# Mutating a nanobody against a bacterial DUF2283 protein

The starting design is a nanobody that meets its target, a bacterial DUF2283 domain-containing protein, mainly through CDR3, with CDR1 alongside.

Target: MKPLKVTYDGEANAAYIYLTDPQVQPKSAYTYPCDPIAVDGMINLDFDRSGVLIGIEVLAADSKLPPFLLESAERIDRKGS

Starting design: QVQLVESGGGLVQAGGSLRLSCAASGRTSTINAMGWYRQAPGKQRELVAAINRDGSTEYGDFVKGRFTISRGNAKNTVYLQMNSLSVEDTAVYYCAAMARIRPHYDLSNPNNYAYWGQGTQVTVSS

Backbone model:
């Protein structure tokens, strides 16, 4: 079993957790923002047209995701601090 | 840490034209798509026009060829040329930008845009 793909943009402090096979490339049909007060930030759930969760967008990633996940994530920035 | 600043709104008579501008500043390399949304009182925010980093565009159905979105030379500025305005176009117009981290998106879904400007009022009088 392969680990899930996670990307991290250190410049924007944002991450994305992929929950589908990258070869499928689904289009997000619904995006549900979690309560920004309850989660102290922005966490958005992406669903396809069938209602299947296809990904999670996490802003303020260094405060919302554990360091081990961000350290193993694929970096998409080159100027991350 | 992207800031969006709109300009060019105002009062115009029906049939007239306006050009809106939106300048992005800050960490602009983290932006993918940029665009314009509008919201009239009591209505939901709706897509007016959006432009991807590759230059491809999408327009709201109500635009019907009357508006054109374009990018400035540095790609950190977008413009909305609005022609043949009618009273139904009266709304607050917001600039929005999408984070490059997002791999699955719909240009017409406001929940996919990470950054928003303060909005500029467009009022069309008959």
């Amino acid at each position: 079993m392969k680990p899930l793909k996670v990307t991290y943009d250190g410049e924007a402090n944002a991450a994305y957790i992929y929950l589908t096979d990258p070869q499928v490339q689904p289009k997000s049909a619904y995006t549900y923002p979690c309560d920004p007060i309850a989660v102290d930030g922005m966490i958005n759930l992406d669903f396809d047209r069938s209602g299947v969760l296809i990904g999670i967008e996490v802003l303020a990633a260094d405060s919302k995701l554990p360091p081990f996940l961000l350290e193993s994530a694929e970096r998409i920035d080159r100027k991350g601090s | 840490q992207v800031q969006l600043v709109e300009s060019g709104g105002g009062l115009v008579q029906a049939g007239g034209s306006l050009r809106l501008s939106c300048a992005a500043s800050g960490r602009t390399s983290t932006i993918n798509a940029m665009g314009w949304y509008r919201q009239a009182p009591g209505k939901q925010r709706e897509l007016v026009a959006a432009i991807n980093r590759d230059g491809s565009t999408e327009y709201g159905d109500f635009v019907k060829g009357r508006f054109t979105i374009s990018r400035g030379n540095a790609k950190n500025t977008v413009y909305l040329q609005m022609n043949s305005l009618s009273v139904e176009d009266t709304a607050v117009y917001y600039c929005a930008a999408m984070a490059r981290i997002r791999p699955h998106y719909d240009l017409s879904n406001p929940n996919n845009y990470a950054y928003w400007g303060q909005g500029t009022q467009v009022t069309v009088s008959s």

Numbering is sequential along each chain, not by antibody convention. CDR3 lies across the target's strands, with binder I101 against target T7, Y8, A14, A15, Y16 and I76. CDR1 meets the target loop carrying E11 and A12.

All structures and changes in binding here are computed predictions, not measurements. Each variant mutates the binder and is compared with the parent sequence, the best design so far.

## P103M/A114F

Binder P103 rests against target Y16 and Y18, while A114 grazes target L59. What happens when both grow larger?

Result: The variant ranks far worse. It cannot be placed reliably on the target, so contacts offer no explanation, and neither mutation can be blamed alone.

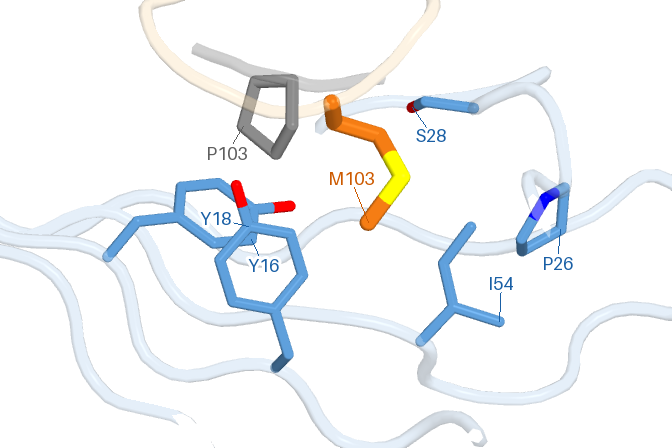
P103M near target Y16 and Y18, with the old side chain gray, the new one orange and target residues blue. Here and below, any dashes link polar atoms that lie close in one sampled model; only those that persist from model to model count as bonds in the text.

## H104F

Binder H104 touches target Y16, P26 and I54 and hydrogen-bonds to the P26 backbone. How does phenylalanine compare?

Result: The modelled interaction gets stronger, and H104F enters the parent sequence. The ring loses the hydrogen bond but keeps those neighbors and adds target Y18. This largely nonpolar patch probably favors a less polar ring.

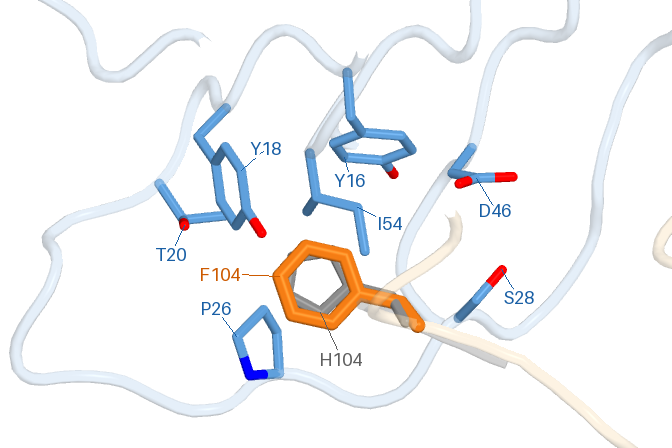
H104F among target Y16, Y18, P26 and I54.

## A114H

Binder A114 only brushes target M42 and L59. What does histidine do here?

Result: It scores above the parent sequence and is kept. H114 contacts target E57 and L59 and hydrogen-bonds to E57, so added reach and a suitable donor may explain the gain. Binder R102 also gains contacts, while I101 and N111 lose some.

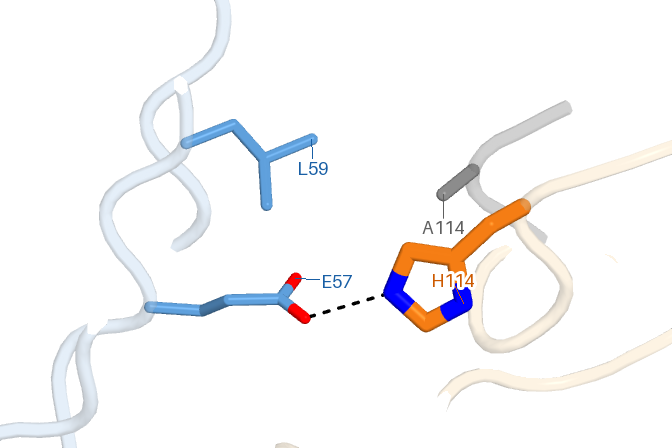
A114H beside target E57 and L59.

## F104V

Binder F104 now lies against target Y16, Y18, T20, P26, S28 and I54. How does a smaller hydrophobic residue fare?

Result: Valine ranks worse. It meets target Q25, S28 and D46 instead, apparently too short to span the tyrosine patch.

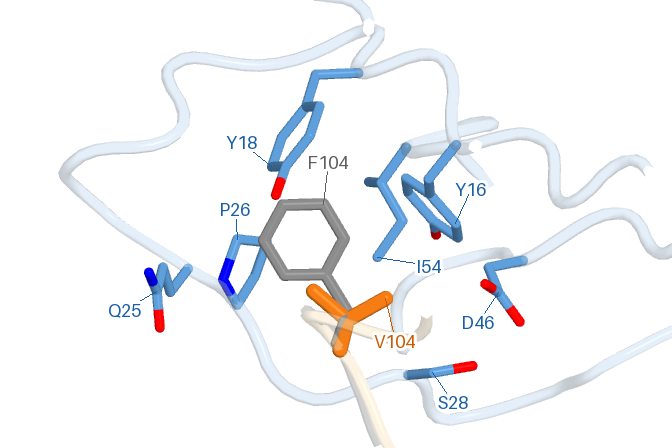
F104V with target Y16, Y18, Q25, S28 and D46.

## D106L

Binder D106 makes only glancing contact with target S28. What follows from trading its charge for leucine?

Result: The variant ranks better, and D106L is carried forward. Leucine settles against target S28. Closer packing may help, as may removing a negative charge near an acidic target.

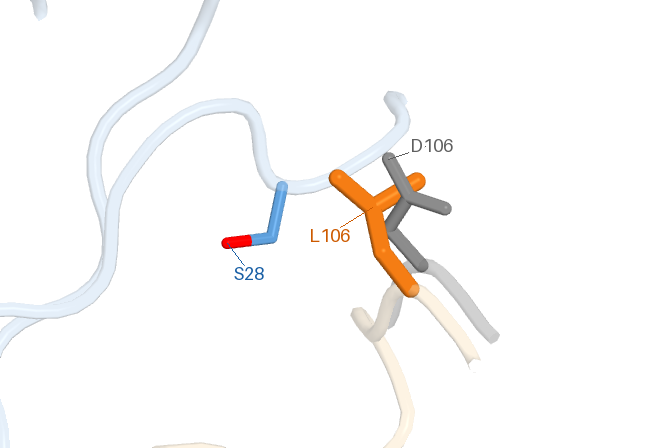
D106L next to target S28.

## R100I

Binder R100 forms salt bridges with target D9 and E11 and touches I76 and D77. What is the effect of isoleucine?

Result: The modelled interaction gets weaker. I100 retains only target I76, and the lost charge pairing is the likely cause. Binder R27 picks up salt bridges to the same acids, but S29 and T30 lose their contacts.

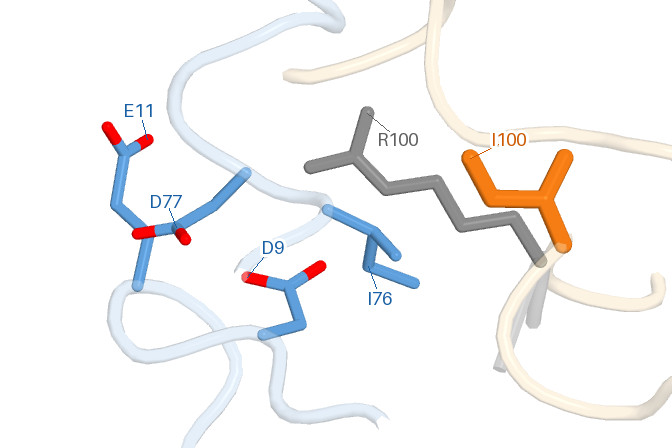
R100I with target D9, E11, I76 and D77.

## F104M

Binder F104 contacts target Y16, Y18, P26, S28 and I54. How does flexible methionine compare with the ring?

Result: Methionine scores below phenylalanine. It keeps most of those neighbors and adds a backbone-to-backbone hydrogen bond with target S28, which suggests that a rigid, flat ring offers something beyond reach.

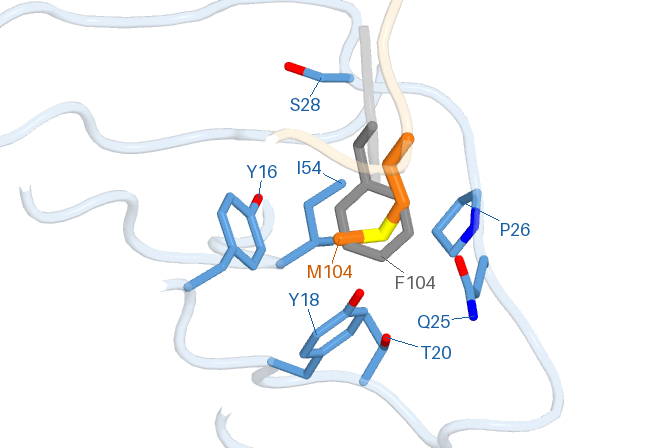
F104M among target Y16, Y18, P26, S28 and I54.

## F104S

Binder F104 still covers the patch around target Y16 and Y18. What if it becomes a small, polar serine?

Result: The modelled interaction gets much weaker. S104 has no lasting contact with the target, presumably leaving the patch uncovered. Binder H114 also loses its packing against target E57.

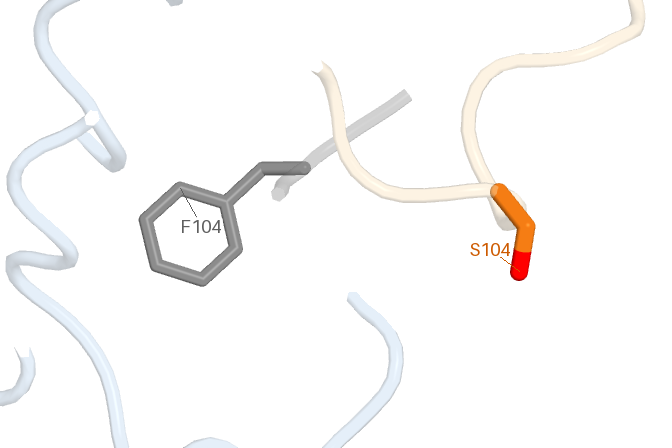
F104S, with the old binder laid onto the new pose and no target residue close enough to draw.

## F104N/N111F

Binder F104 occupies the tyrosine patch, while N111 touches target T31 and P33 and hydrogen-bonds to the T31 backbone. What happens when they swap side chains?

Result: This pair ranks far worse. N104 touches target Q25 and P26 and bonds backbone to backbone with S28, but misses the tyrosines. F111 keeps only packing against target T31. Losing the ring at 104 plausibly contributes, though the effects are not separated.

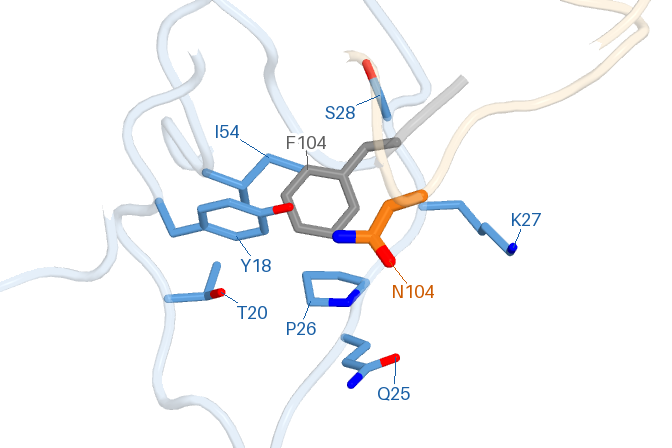
F104N near target Y18, Q25, P26 and S28.

## N111I

Binder N111 sits against target T31 and P33, bonded to the T31 backbone. How does isoleucine fare?

Result: It scores about level with the parent sequence, so N111 stays. I111 keeps both neighbors without the hydrogen bond, suggesting that the bond adds little or that nonpolar contact offsets its loss.

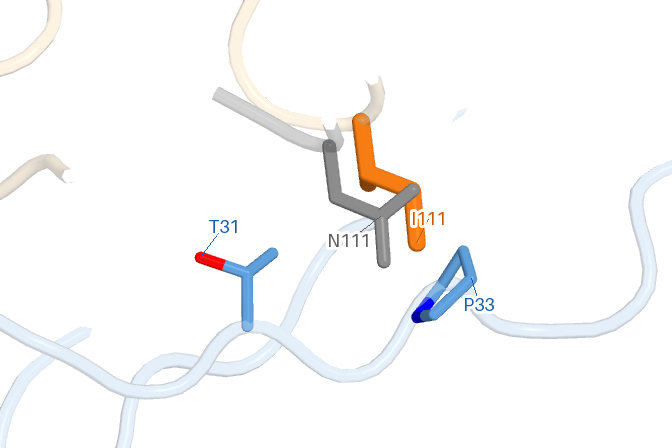
N111I beside target T31 and P33.

## A99L/F104W

Binder A99 has no persistent target contact, and F104 meets target Y16, Y18, P26, S28 and I54. What does enlarging both do?

Result: The modelled interaction gets stronger, and both mutations join the parent sequence. L99 reaches target A12. W104 gives up target S28 but extends to T20 and P22 while keeping the rest. Broader nonpolar coverage probably helps, though neither mutation can take the credit alone.

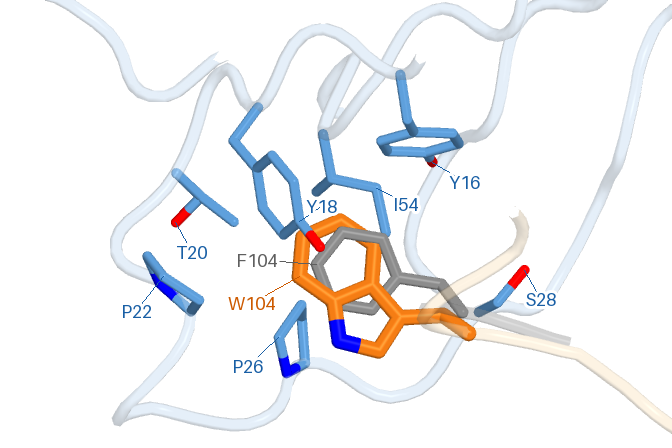
F104W among target Y16, Y18, T20, P22, P26 and I54.

## S29G

Binder S29, in CDR1, hydrogen-bonds to target E11. What happens without its side chain?

Result: The ranking is essentially unchanged, and S29 is retained. Glycine makes no consistent contact, so this hydrogen bond appears dispensable.

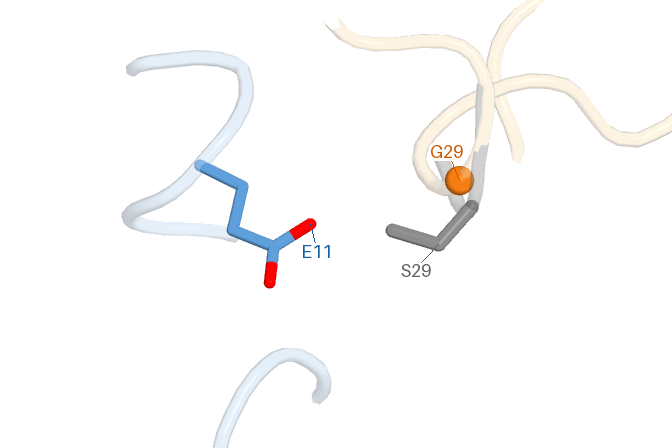
S29G beside target E11.

## R100L

Binder R100 pairs with target D9 and E11 and leans on D77. How does leucine do in its place?

Result: Leucine scores far below arginine. It merely grazes target I76, and binder T30 and L99 lose contact with the target's E11–A12 loop. The salt bridges may also steady the surrounding interface.

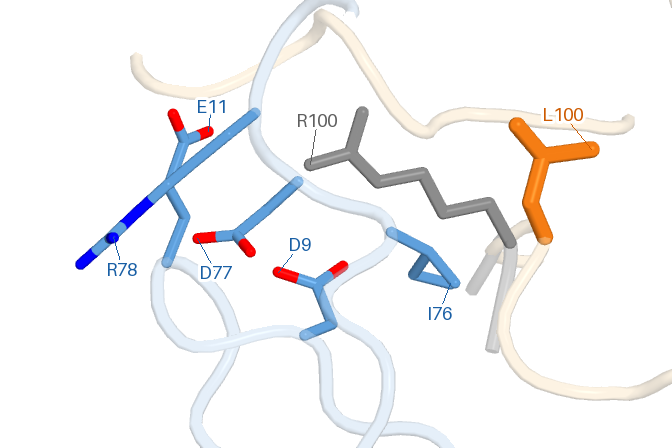
R100L with target D9, E11, I76 and D77.

## T30R

Binder T30 rests on target E11 and A12. What does another arginine do near these acidic residues?

Result: The variant ranks far worse. R30 forms a salt bridge with target D9, touches D77 and hydrogen-bonds to the I76 backbone, but binder R100 loses its salt bridges. The arginines seem to compete for one site.

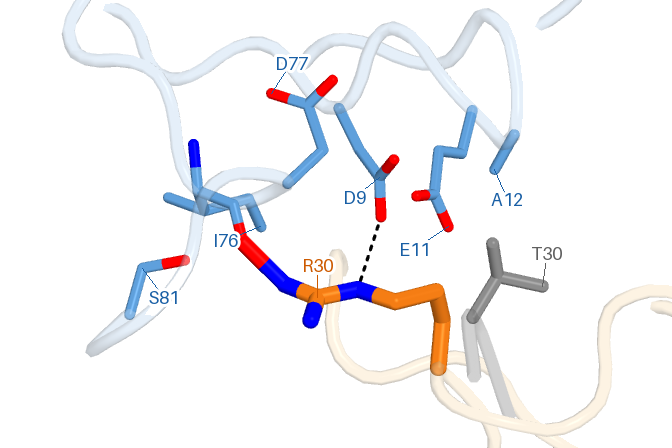
T30R with target D9, E11, A12, I76 and D77.

## L99G/W104M

Binder L99 touches target A12, and W104 spans target Y16, Y18, T20, P22, P26 and I54. What follows when both shrink?

Result: The modelled interaction becomes much weaker. G99 holds no stable contact, while M104 gains target Q25 but loses Y18, T20 and P22. Reduced packing at either position could be responsible.

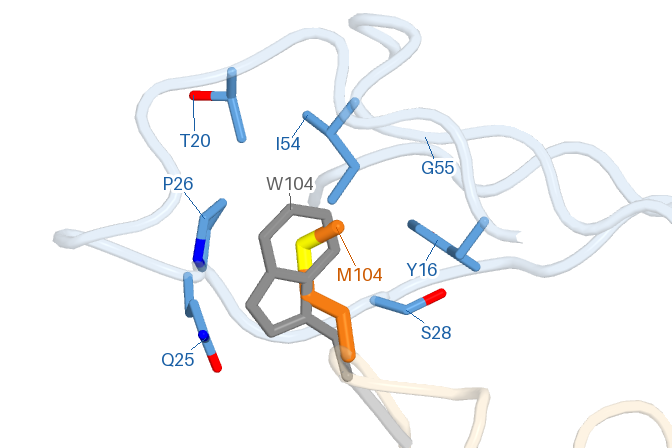
W104M near target Y16, Q25, P26 and I54.

## R100Y

Binder R100 bridges to target D9 and E11, alongside D77. How does tyrosine, large and able to hydrogen-bond, compare?

Result: Tyrosine ranks far worse. It only skims target I76, and binder L99 and I101 lose contacts. Together with isoleucine and leucine, this points to a need for positive charge that bulk cannot meet.

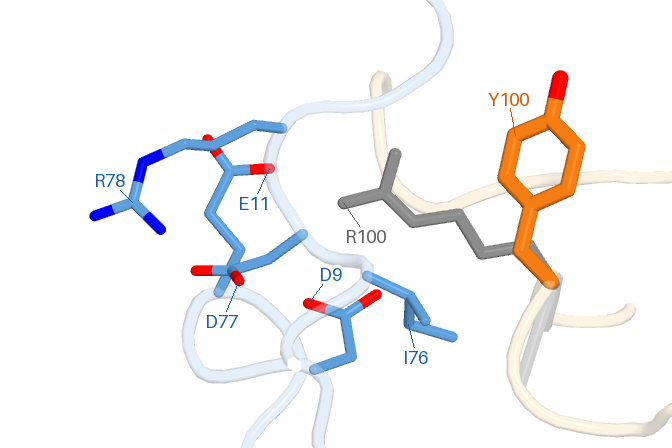
R100Y with target D9, E11, I76 and D77.

## R102W

Binder R102 forms salt bridges with target D46 and E57 and hydrogen-bonds to T31. What does tryptophan do here?

Result: It scores far below the parent sequence. W102 lies against target Y16, T31, D46 and E57 without those polar bonds, probably covering the acids while leaving their charge unbalanced.

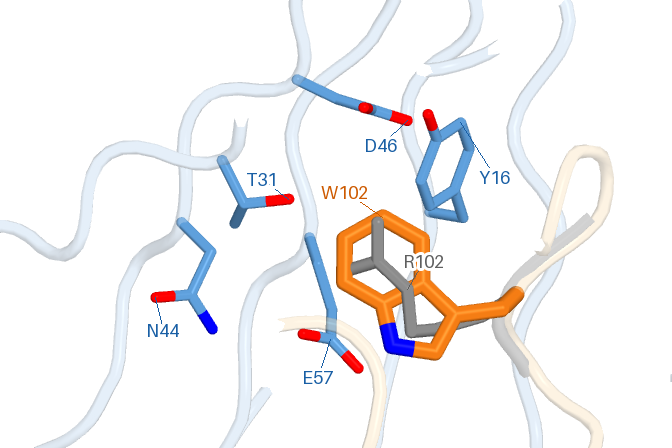
R102W among target Y16, T31, D46 and E57.

## H114D

Binder H114 hydrogen-bonds to target E57 and touches L59. How does aspartate fare?

Result: The modelled interaction is far weaker. No dependable pose emerges, so the new contacts are unknown, although repulsion from target E57 is a reasonable guess.

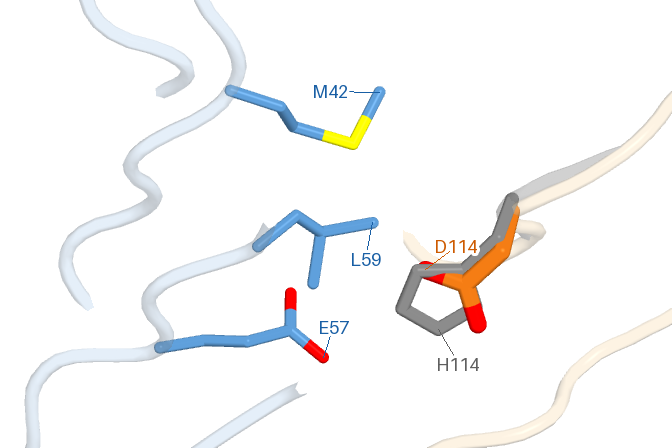
H114D, with the variant laid onto the earlier design's pose, near target M42, E57 and L59.

## P103A

Binder P103 sits against target Y16 and Y18. What changes with alanine?

Result: The variant ranks worse. A103 touches the same tyrosines, so the contact partners do not explain the drop. Proline's rigidity may help shape CDR3.

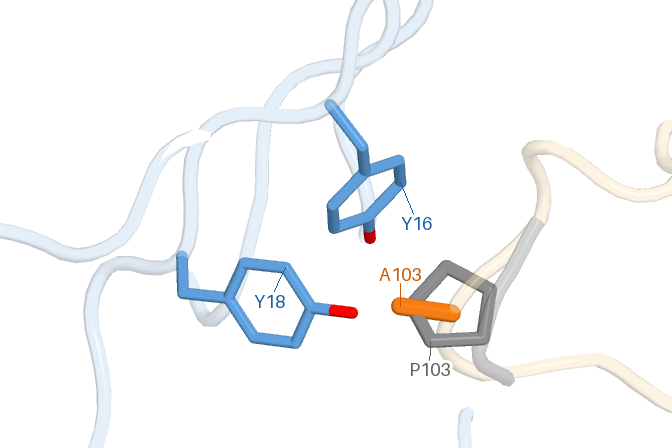
P103A beside target Y16 and Y18.

## A99L/H104W/D106L/A114H

The best design overall carries these mutations relative to the start, and its modelled interaction is far stronger, with a confidently predicted interface.

Final design: QVQLVESGGGLVQAGGSLRLSCAASGRTSTINAMGWYRQAPGKQRELVAAINRDGSTEYGDFVKGRFTISRGNAKNTVYLQMNSLSVEDTAVYYCAAMLRIRPWYLLSNPNNYHYWGQGTQVTVSS

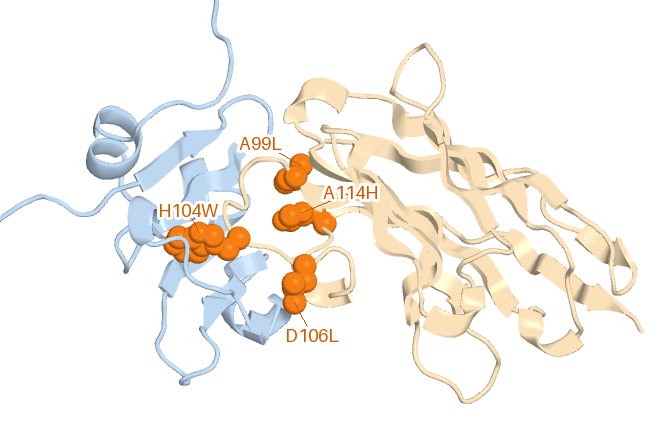
The whole final complex, with the target pale blue, the binder pale orange and side chains that differ from the start as orange spheres.

## What this target wants from a binder

The predictions favor a CDR3 that combines charge pairing with broad nonpolar contact. Binder R100 matches target D9 and E11, and binder R102 matches target D46 and E57. Between and beside these arginines, I101 lies across the strands and P103 meets the tyrosines. Binder position 104 does best with a large, hydrophobic aromatic over target Y16, Y18, P26 and I54: phenylalanine, or tryptophan together with leucine at 99.

Around this core, the predictions favor histidine at binder 114, facing target E57, and leucine over aspartate at binder 106. The hydrogen bonds from binder S29 and N111 appear optional.

The changes to avoid, on the same computed evidence, are uncharged replacements for either arginine, small or flexible residues at 104, loss of proline at 103, an acid at 114, and an arginine at 30 that may displace R100 from its partners.